Tuning a minibinder against a bacterial riboflavin biosynthesis protein

The binder covers a surface of helices and loops on a bacterial riboflavin biosynthesis protein, where arginines and lysines lie among nonpolar side chains and serines. Every structure and binding outcome here is computed, with nothing measured by experiment.

Target sequence: MRRRAFSPSVCLRSMPEKKYLVTIGTFDGVHLGHQKLIRWAMNRARALKMRSRVVFFVSPPRFFFRPSLKVPLLTTGPERRAFLHGLGVDRVEVLRFGSRWAEMPHERFFEDYVIKRWKAGGILVGKDFAFGKGRKGDLPYLQRETAARGMHLSVLPLVRVGGKKISSSGIRSLLAKGDAERAARMLGRPYALTGTAARGRGLGRKLGFPTANLRLPAEVLTPPGVFLVRVAGGPLRGPRDAVCNVGLRPTVNRRGRRLVVEVHVPGFSGDLYGARLKLEFIRRLRGERKFASLEALKRQIGRDIQAMRGRSA

Starting binder: DLEERKVRVIIEVLARVDDKDIDGPEERLRYAERVYERAIERVGDEELVRELRAVKSEVLRLVVFFGFD

Co-folded model of the target and the binder:
């Protein structure tokens, strides 16, 4: 025999599912401006009794329409998702912008994703955000639809850090010049890349310095030059200071140039081959040089190692 | 190598435009065009200049942005 309870607790159980304050953007690099904005959004969600959800496109939509330009990213999709979760965001949705999103009617995007899939009780978007076919899902459209449904809508504020606008484009420019220190100040952390180790040229091993040739994701920016880095992963027992050499080399068939990334880990004698290594770019030590002898190369590597200790805090 | 040099110029242009406080897409586009032309003038390599001019309209369309970068 089944009986239904008529207690007041049944009324509490009829409340709708938890709602999310949904923030939509790109957030490449998750720099200090992004972090300030995301923290503001999380605080707003708490005030509205909602959980936080960030939805991001891996590449800015503007880059999709011009893929021949191949502007590099600061973070991969998985890295960016992890950063956002580390800030305390409850849910993170990762989208790859493409023809599916570009051709979707804006009403379908709003109903099927914003309302149904992401369960938005509120929306935070930038002033110029637009979605759906023909970009007809714009701020006026959102204003009408959210008002009709009693949903919260806000335009995300312009955010400055130290009185300055921070942009992913500005950080890309700094890193392309090798200015890891300024980039880190804008990111609030060292710029970092993760890749898989292959065998180096062997020269560092001859000189008593362990080496690895690192294969990095093609879509991310790799700073040029010789750097103090902090490296972690694989058989390393925690983060290690290392010298990283980034330079362009002719391909084997001379059809172009490829980026070569070599890491020298002082004091480590194990095998790094096949390990996934995270590099944090701390400081540029110098540009790449050519050397007249093995002894000159060894002396320069020794100076690079000593320079790692320069500028103690 | 030519492709990497082209991309570096584009990165610098986007940085200058995105870091500038500009109201509206029309003013942003005009500013971006001036920045792009100045960047081309500083390039001494005729082949790179040719490449940059060939993609100018594509680059200027990149300055239209969606929300947060």

Mutations always refer to the binder. Each variant is built on, and compared with, the parent sequence, meaning the best design so far.

1. Binder Glu4 in helix 1 touches target Leu248, and binder Arg61 in helix 3 lies against target Arg66. What happens to binding with E4R and R61K? Prediction: binding increases, and both mutations carry forward. The new residues keep those partners, Lys61 still facing a like charge, while binder Glu58 gains a salt bridge to target Arg66. That bridge may help, but neither mutation can be credited alone.

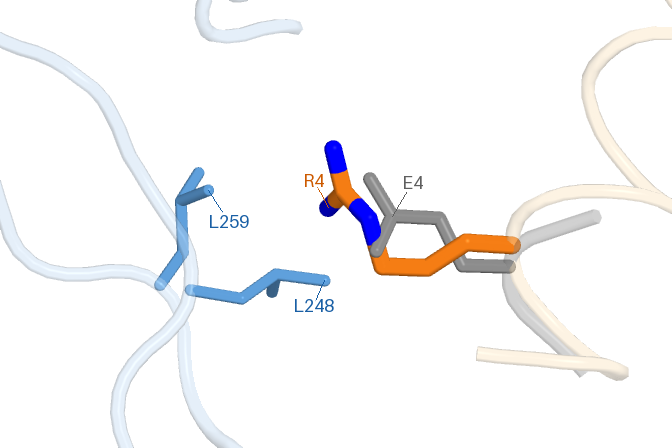
E4R, with the old side chain in gray, the new in orange, and target Leu248 and Leu259 in blue. Each close-up shows one of several predicted models, with close polar atoms joined by dashes; a bond that most other predictions lack is treated as absent in the text.

2. Binder Arg4 rests on target Leu248, and binder Val7 grazes target Leu69, Lys70 and Pro72. Is R4V with V7F an improvement over the parent sequence? Prediction: no, a large step backward. Val4 retains its partner and Phe7 meets target Pro72, but binder Ile10, Ile11 and Leu14 lose nonpolar contacts. The bulky ring may displace helix 1.

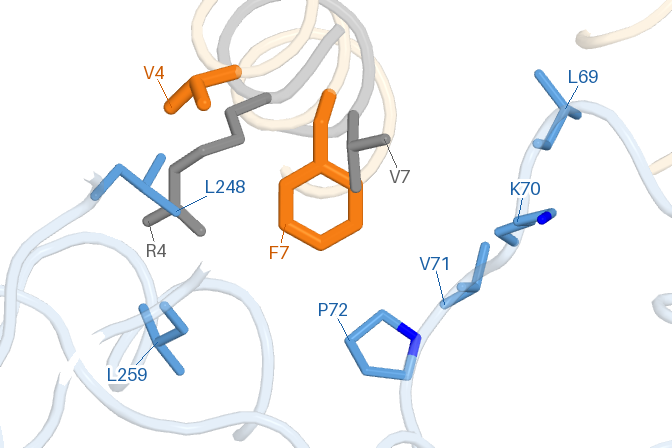
V7F and R4V with target Leu69, Lys70, Pro72 and Leu248.

3. Binder Glu58 in helix 3 pairs with target Arg66, while Phe66 in the binder's tail brushes target Arg135. Which word describes the effect of E58W with F66Y on binding? Prediction: decline, and a steep one. Trp58 meets target Arg66 without the salt bridge, and Tyr66 hydrogen-bonds to target Asp128. Binder Leu14, Val59 and Lys61 lose packing, suggesting that the added bulk fits poorly.

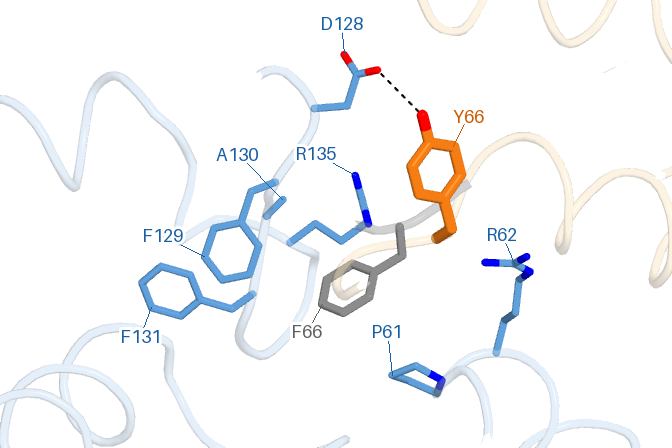
F66Y with target Asp128, Phe129 and Arg135.

4. Starting again from those contacts with target Arg66 and Arg135, do E58Y and F66I leave binding better or worse? Prediction: worse. Tyr58 lies against target Phe65, Arg66 and Leu69 and hydrogen-bonds to the Arg66 backbone, while Ile66 touches target Asp128. Yet binder Val59, Lys61 and Leu62 lose contacts, so a ring at position 58 may unsettle helix 3.

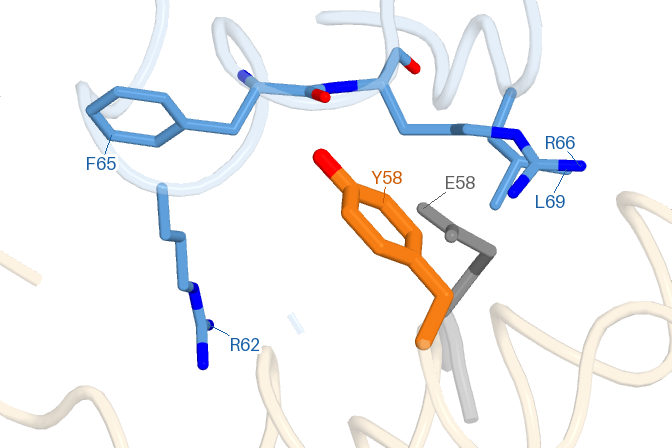
E58Y with target Arg62, Phe65, Arg66 and Leu69.

5. Binder Ile11 touches target Pro72, Arg172 and Ser173. In the binder's tail, Gly67 has no stable partner, and Phe68 contacts target residues including Gly25, Phe27 and Leu37. What is the call on I11L, G67P and F68M: keep, cut or indifferent? Prediction: keep, as binding improves, and all three join the parent sequence. Leu11 holds the same partners, Pro67 skims target Arg62, and Met68 rests on target Gly25 and Pro61. Proline may stiffen the tail, though its contribution is not isolated.

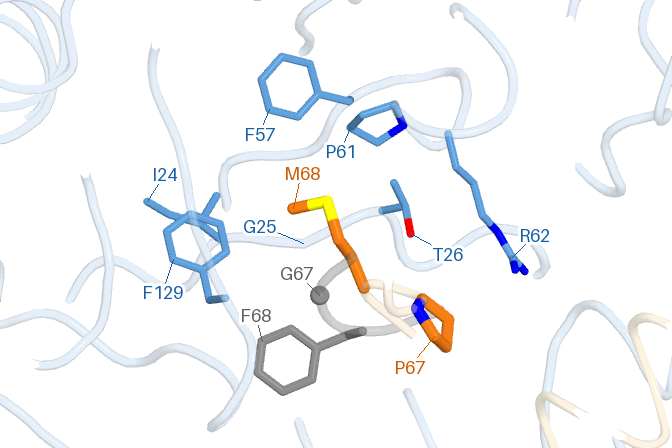
F68M and G67P with target Gly25, Pro61 and Arg62.

6. Binder Phe65 contacts target Arg62, Phe65 and Arg135, and binder Phe66 now touches target Asp128. What do F65M and F66P do to affinity? Prediction: they raise it, and both are retained. Met65 stays against target Arg62 and Phe65, its backbone now hydrogen-bonding to that arginine. Pro66 meets target Arg135, and binder Asp69 gains a hydrogen bond to target His34. A more constrained tail plausibly seats better.

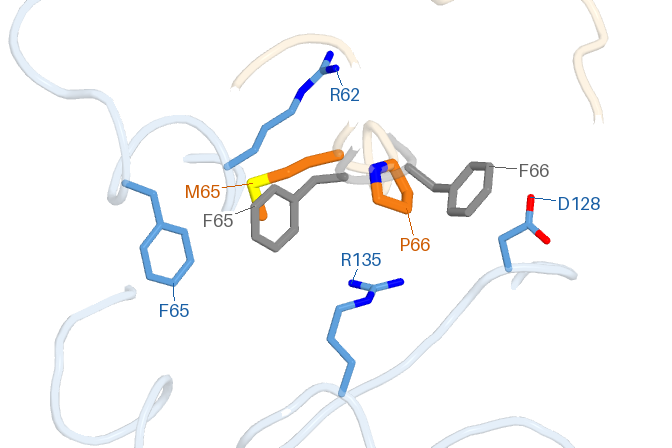
F65M and F66P with target Arg62, Phe65, Asp128 and Arg135.

7. Binder Asp18 in helix 1 pairs with target Arg62 and hydrogen-bonds to target Lys165 and Ser169. Binder Leu62 in helix 3 nestles among target Arg62, Phe63, Arg66 and Leu69. How does binding respond to D18E and L62M? Prediction: it stays about level, and the parent sequence stands. Glu18 preserves those polar bonds, and Met62 adds target Val71 to its neighbours. Both conserve the original chemistry, which probably explains the tolerance.

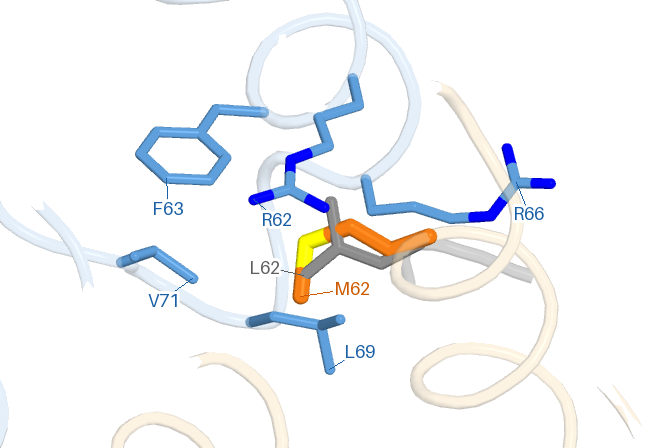
L62M with target Arg62, Phe63, Arg66, Leu69 and Val71.

8. Binder Arg4 touches target Leu248 and by now pairs with target Glu288, while binder Leu62 occupies the patch around target Phe63. Does R4H with L62N improve on the parent sequence? Prediction: no, it falls far behind. His4 keeps the packing but lacks the salt bridge, and Asn62 hydrogen-bonds to the backbone of target Arg62. The lost charge pair, an amide in greasy surroundings, or both could be responsible.

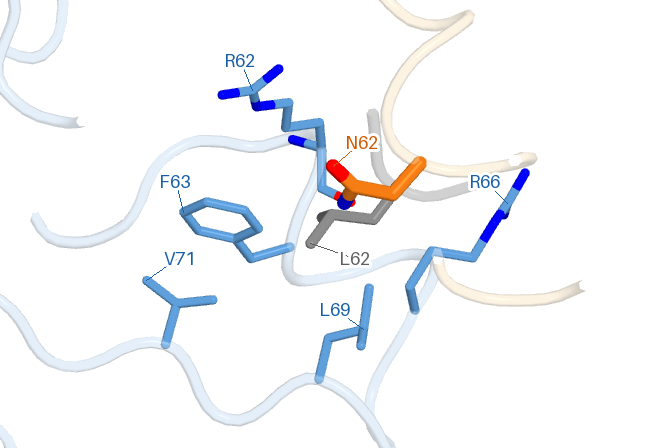
L62N with target Arg62, Phe63, Arg66 and Leu69.

9. In helix 1, binder Val7 only just reaches target Leu69, and binder Leu14 touches target Val71. What do V7L and L14M bring to binding? Prediction: improvement. Both carry forward. Leu7 reaches target Pro72, which binder Leu11 releases, and Met14 spans target Phe63 and Val71. Longer nonpolar side chains seem to fill this stretch better.

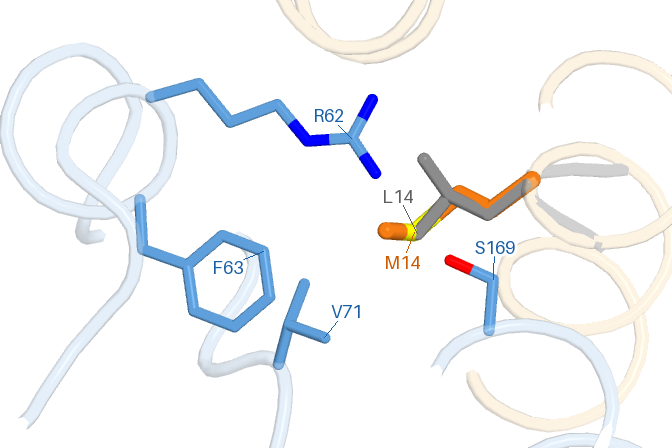
L14M with target Arg62, Phe63, Val71 and Ser169.

10. Binder Arg8 lies on target Ala176 and Lys177, binder Leu11 on target Arg172 and Ser173, and binder Ala15 on target Ser169. Is binding better or worse with R8E, L11M and A15I? Prediction: much worse. Glu8 hardly reaches target Ala176, Met11 switches to target Val71, and Ile15 adds target Gly170. Binder Arg4 and Leu7 lose their partners, suggesting that helix 1 shifts.

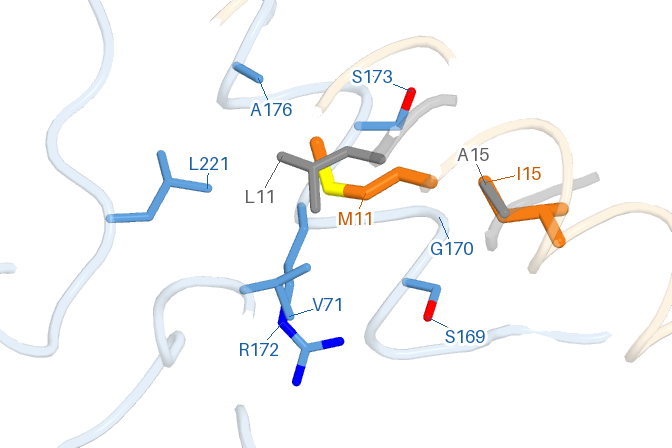
L11M and A15I with target Val71, Ser169, Gly170, Arg172 and Ser173.

11. Binder Leu11 rests on target Arg172 and Ser173, and binder Lys61 on target Arg66, while binder Pro67 grazes target Pro60, Arg62 and Asp128. Are L11Q, K61F and P67E a keep, a cut or a matter of indifference? Prediction: a cut, as binding worsens sharply. Glu67 forms salt bridges with target Arg62 and Arg172 but approaches the like-charged target Asp28. Phe61 keeps its partner, Gln11 turns to target Val71, and binder Arg4 loses its hold. Disturbing helix 1 may outweigh the new bridges.

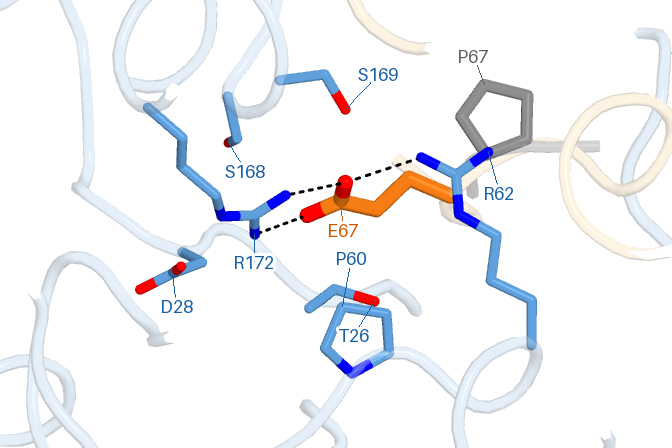
P67E with target Thr26, Asp28, Pro60, Arg62 and Arg172.

12. Binder Glu58 pairs with target Arg66 and touches target Leu69, and binder Lys61 sits by the same arginine. How do E58Q and K61H affect affinity? Prediction: it holds about steady, and neither is adopted. Gln58 hydrogen-bonds to target Ser68, and His61 to target Arg66. These bonds and the relief of repulsion may offset the lost salt bridge.

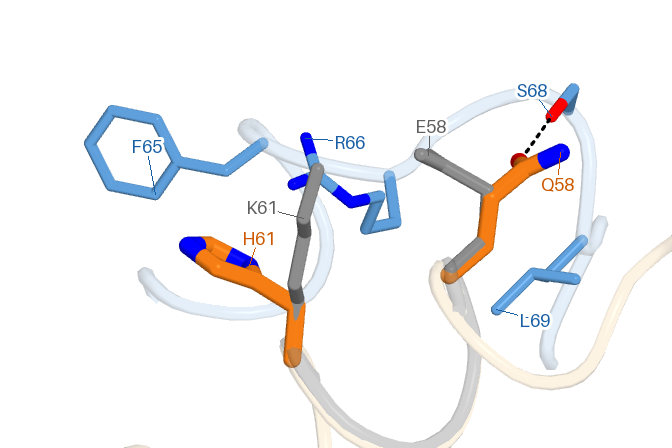
E58Q and K61H with target Arg66, Ser68 and Leu69.

13. Binder Leu11 contacts target Arg172 and Ser173, and binder Met14 covers target Phe63 and Val71. What happens to binding if L11I and M14R are introduced? Prediction: it decreases greatly. Ile11 adds target Val71 and Pro72, but Arg14 leaves the nonpolar patch for target Ser169, near the positive target Arg62, whose bridge to binder Asp18 breaks. Since earlier parent sequences carry Ile11, Arg14 is the likelier cause.

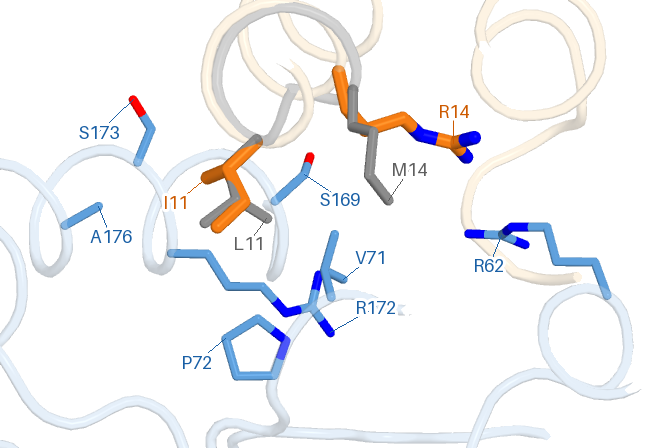
L11I and M14R with target Arg62, Val71, Ser169 and Arg172.

14. Binder Leu7 sits on target Pro72, and binder Leu62 among target Arg62, Phe63, Arg66 and Leu69. Is L7E with L62Q an advance on the parent sequence? Prediction: no, a step backward. Glu7 merely brushes target Lys70 and Pro72, while Gln62 keeps its neighbours and hydrogen-bonds to the backbone of target Arg66. That bond may not repay the cost of putting polar groups at nonpolar sites.

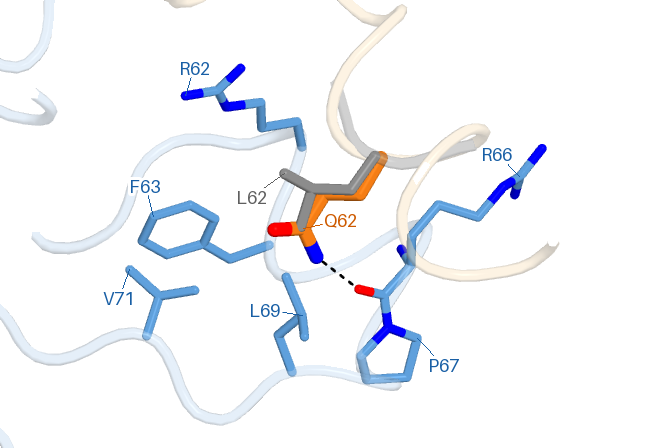
L62Q with target Arg62, Phe63, Arg66 and Leu69.

15. Binder Arg8 touches target Ala176 and Lys177, and the binder's terminal Asp69 hydrogen-bonds to target Phe27, His31, His34 and Ser168. What is the verdict on R8F with D69Y: keep, cut or indifferent? Prediction: indifferent, with binding roughly flat and the parent sequence unchanged. Phe8 lies on target Ala176 and Pro224. Tyr69 meets target Leu37, Gly126 and Leu156 and bonds to the target backbone. New packing may compensate for the lost polar contacts.

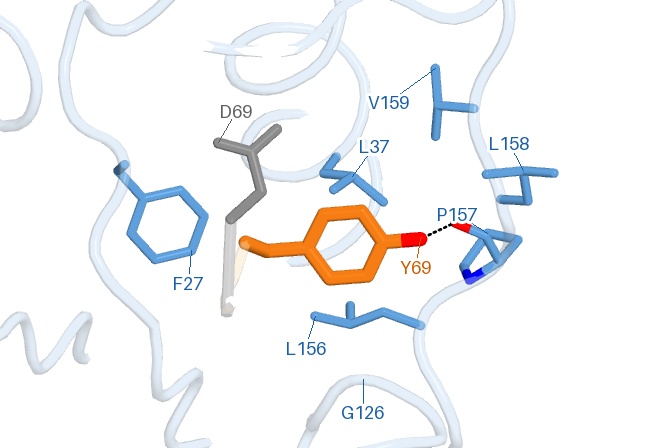
D69Y with target Phe27, Leu37, Gly126, Leu156 and Pro157.

16. Binder Met14 covers target Phe63 and Val71, and binder Met65 touches target Arg62 and Phe65. With M14Y and M65E, does the binder hold the target more or less tightly than the parent sequence does? Prediction: less tightly. Tyr14 adds a hydrogen bond to the backbone of target Leu69, and Glu65 trades target Phe65 for a salt bridge with target Arg135. Binder Leu7, Glu58 and Pro66 lose packing, which may cost more than the polar bonds return.

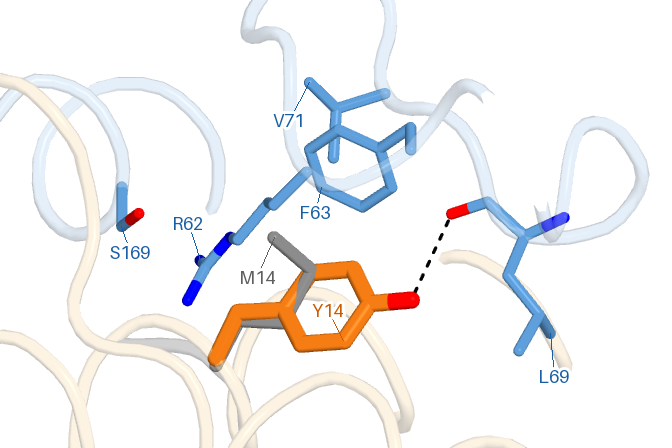
M14Y with target Phe63, Leu69 and Val71.

The best design overall is variant 9, predicted to bind far better than the start, with a confidently modelled interface. It carries E4R, V7L, I11L, L14M, R61K, F65M, F66P, G67P and F68M.

Final binder: DLERRKLRVILEVMARVDDKDIDGPEERLRYAERVYERAIERVGDEELVRELRAVKSEVLKLVVMPPMD

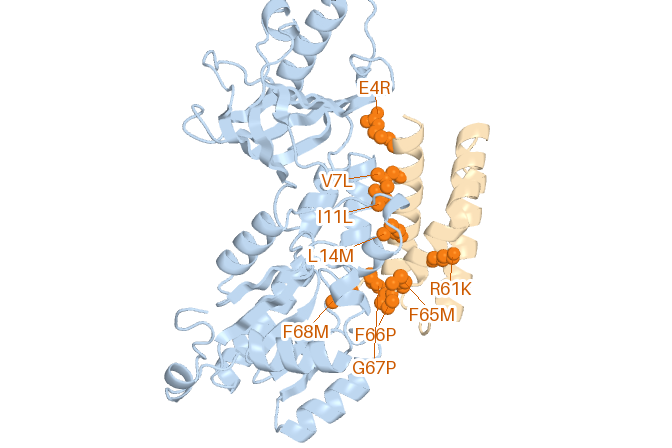
The whole final complex, with the target pale blue, the binder pale orange and side chains that differ from the start as orange spheres.

What does this target want from a binder? Because the mutations come in groups, preferences at single positions are inferences. On binder helix 1, the predictions favor Arg4 beside target Leu248 and Glu288, then nonpolar Leu7, Leu11 and Met14 across target Pro72, Arg172, Phe63 and Val71. An acid at binder position 18 pairs with target Arg62. On helix 3, they favor leucine or methionine at 62 and glutamate or glutamine at 58. In the tail, they favor methionines at 65 and 68 flanking two prolines, while 69 accepts aspartate or tyrosine.

The predictions argue against polar side chains at binder positions 7, 11 and 62, positive charge at 14, and aromatic rings at 7 and 58. They also discourage adding a hydrogen bond or salt bridge at the expense of packing along the helices.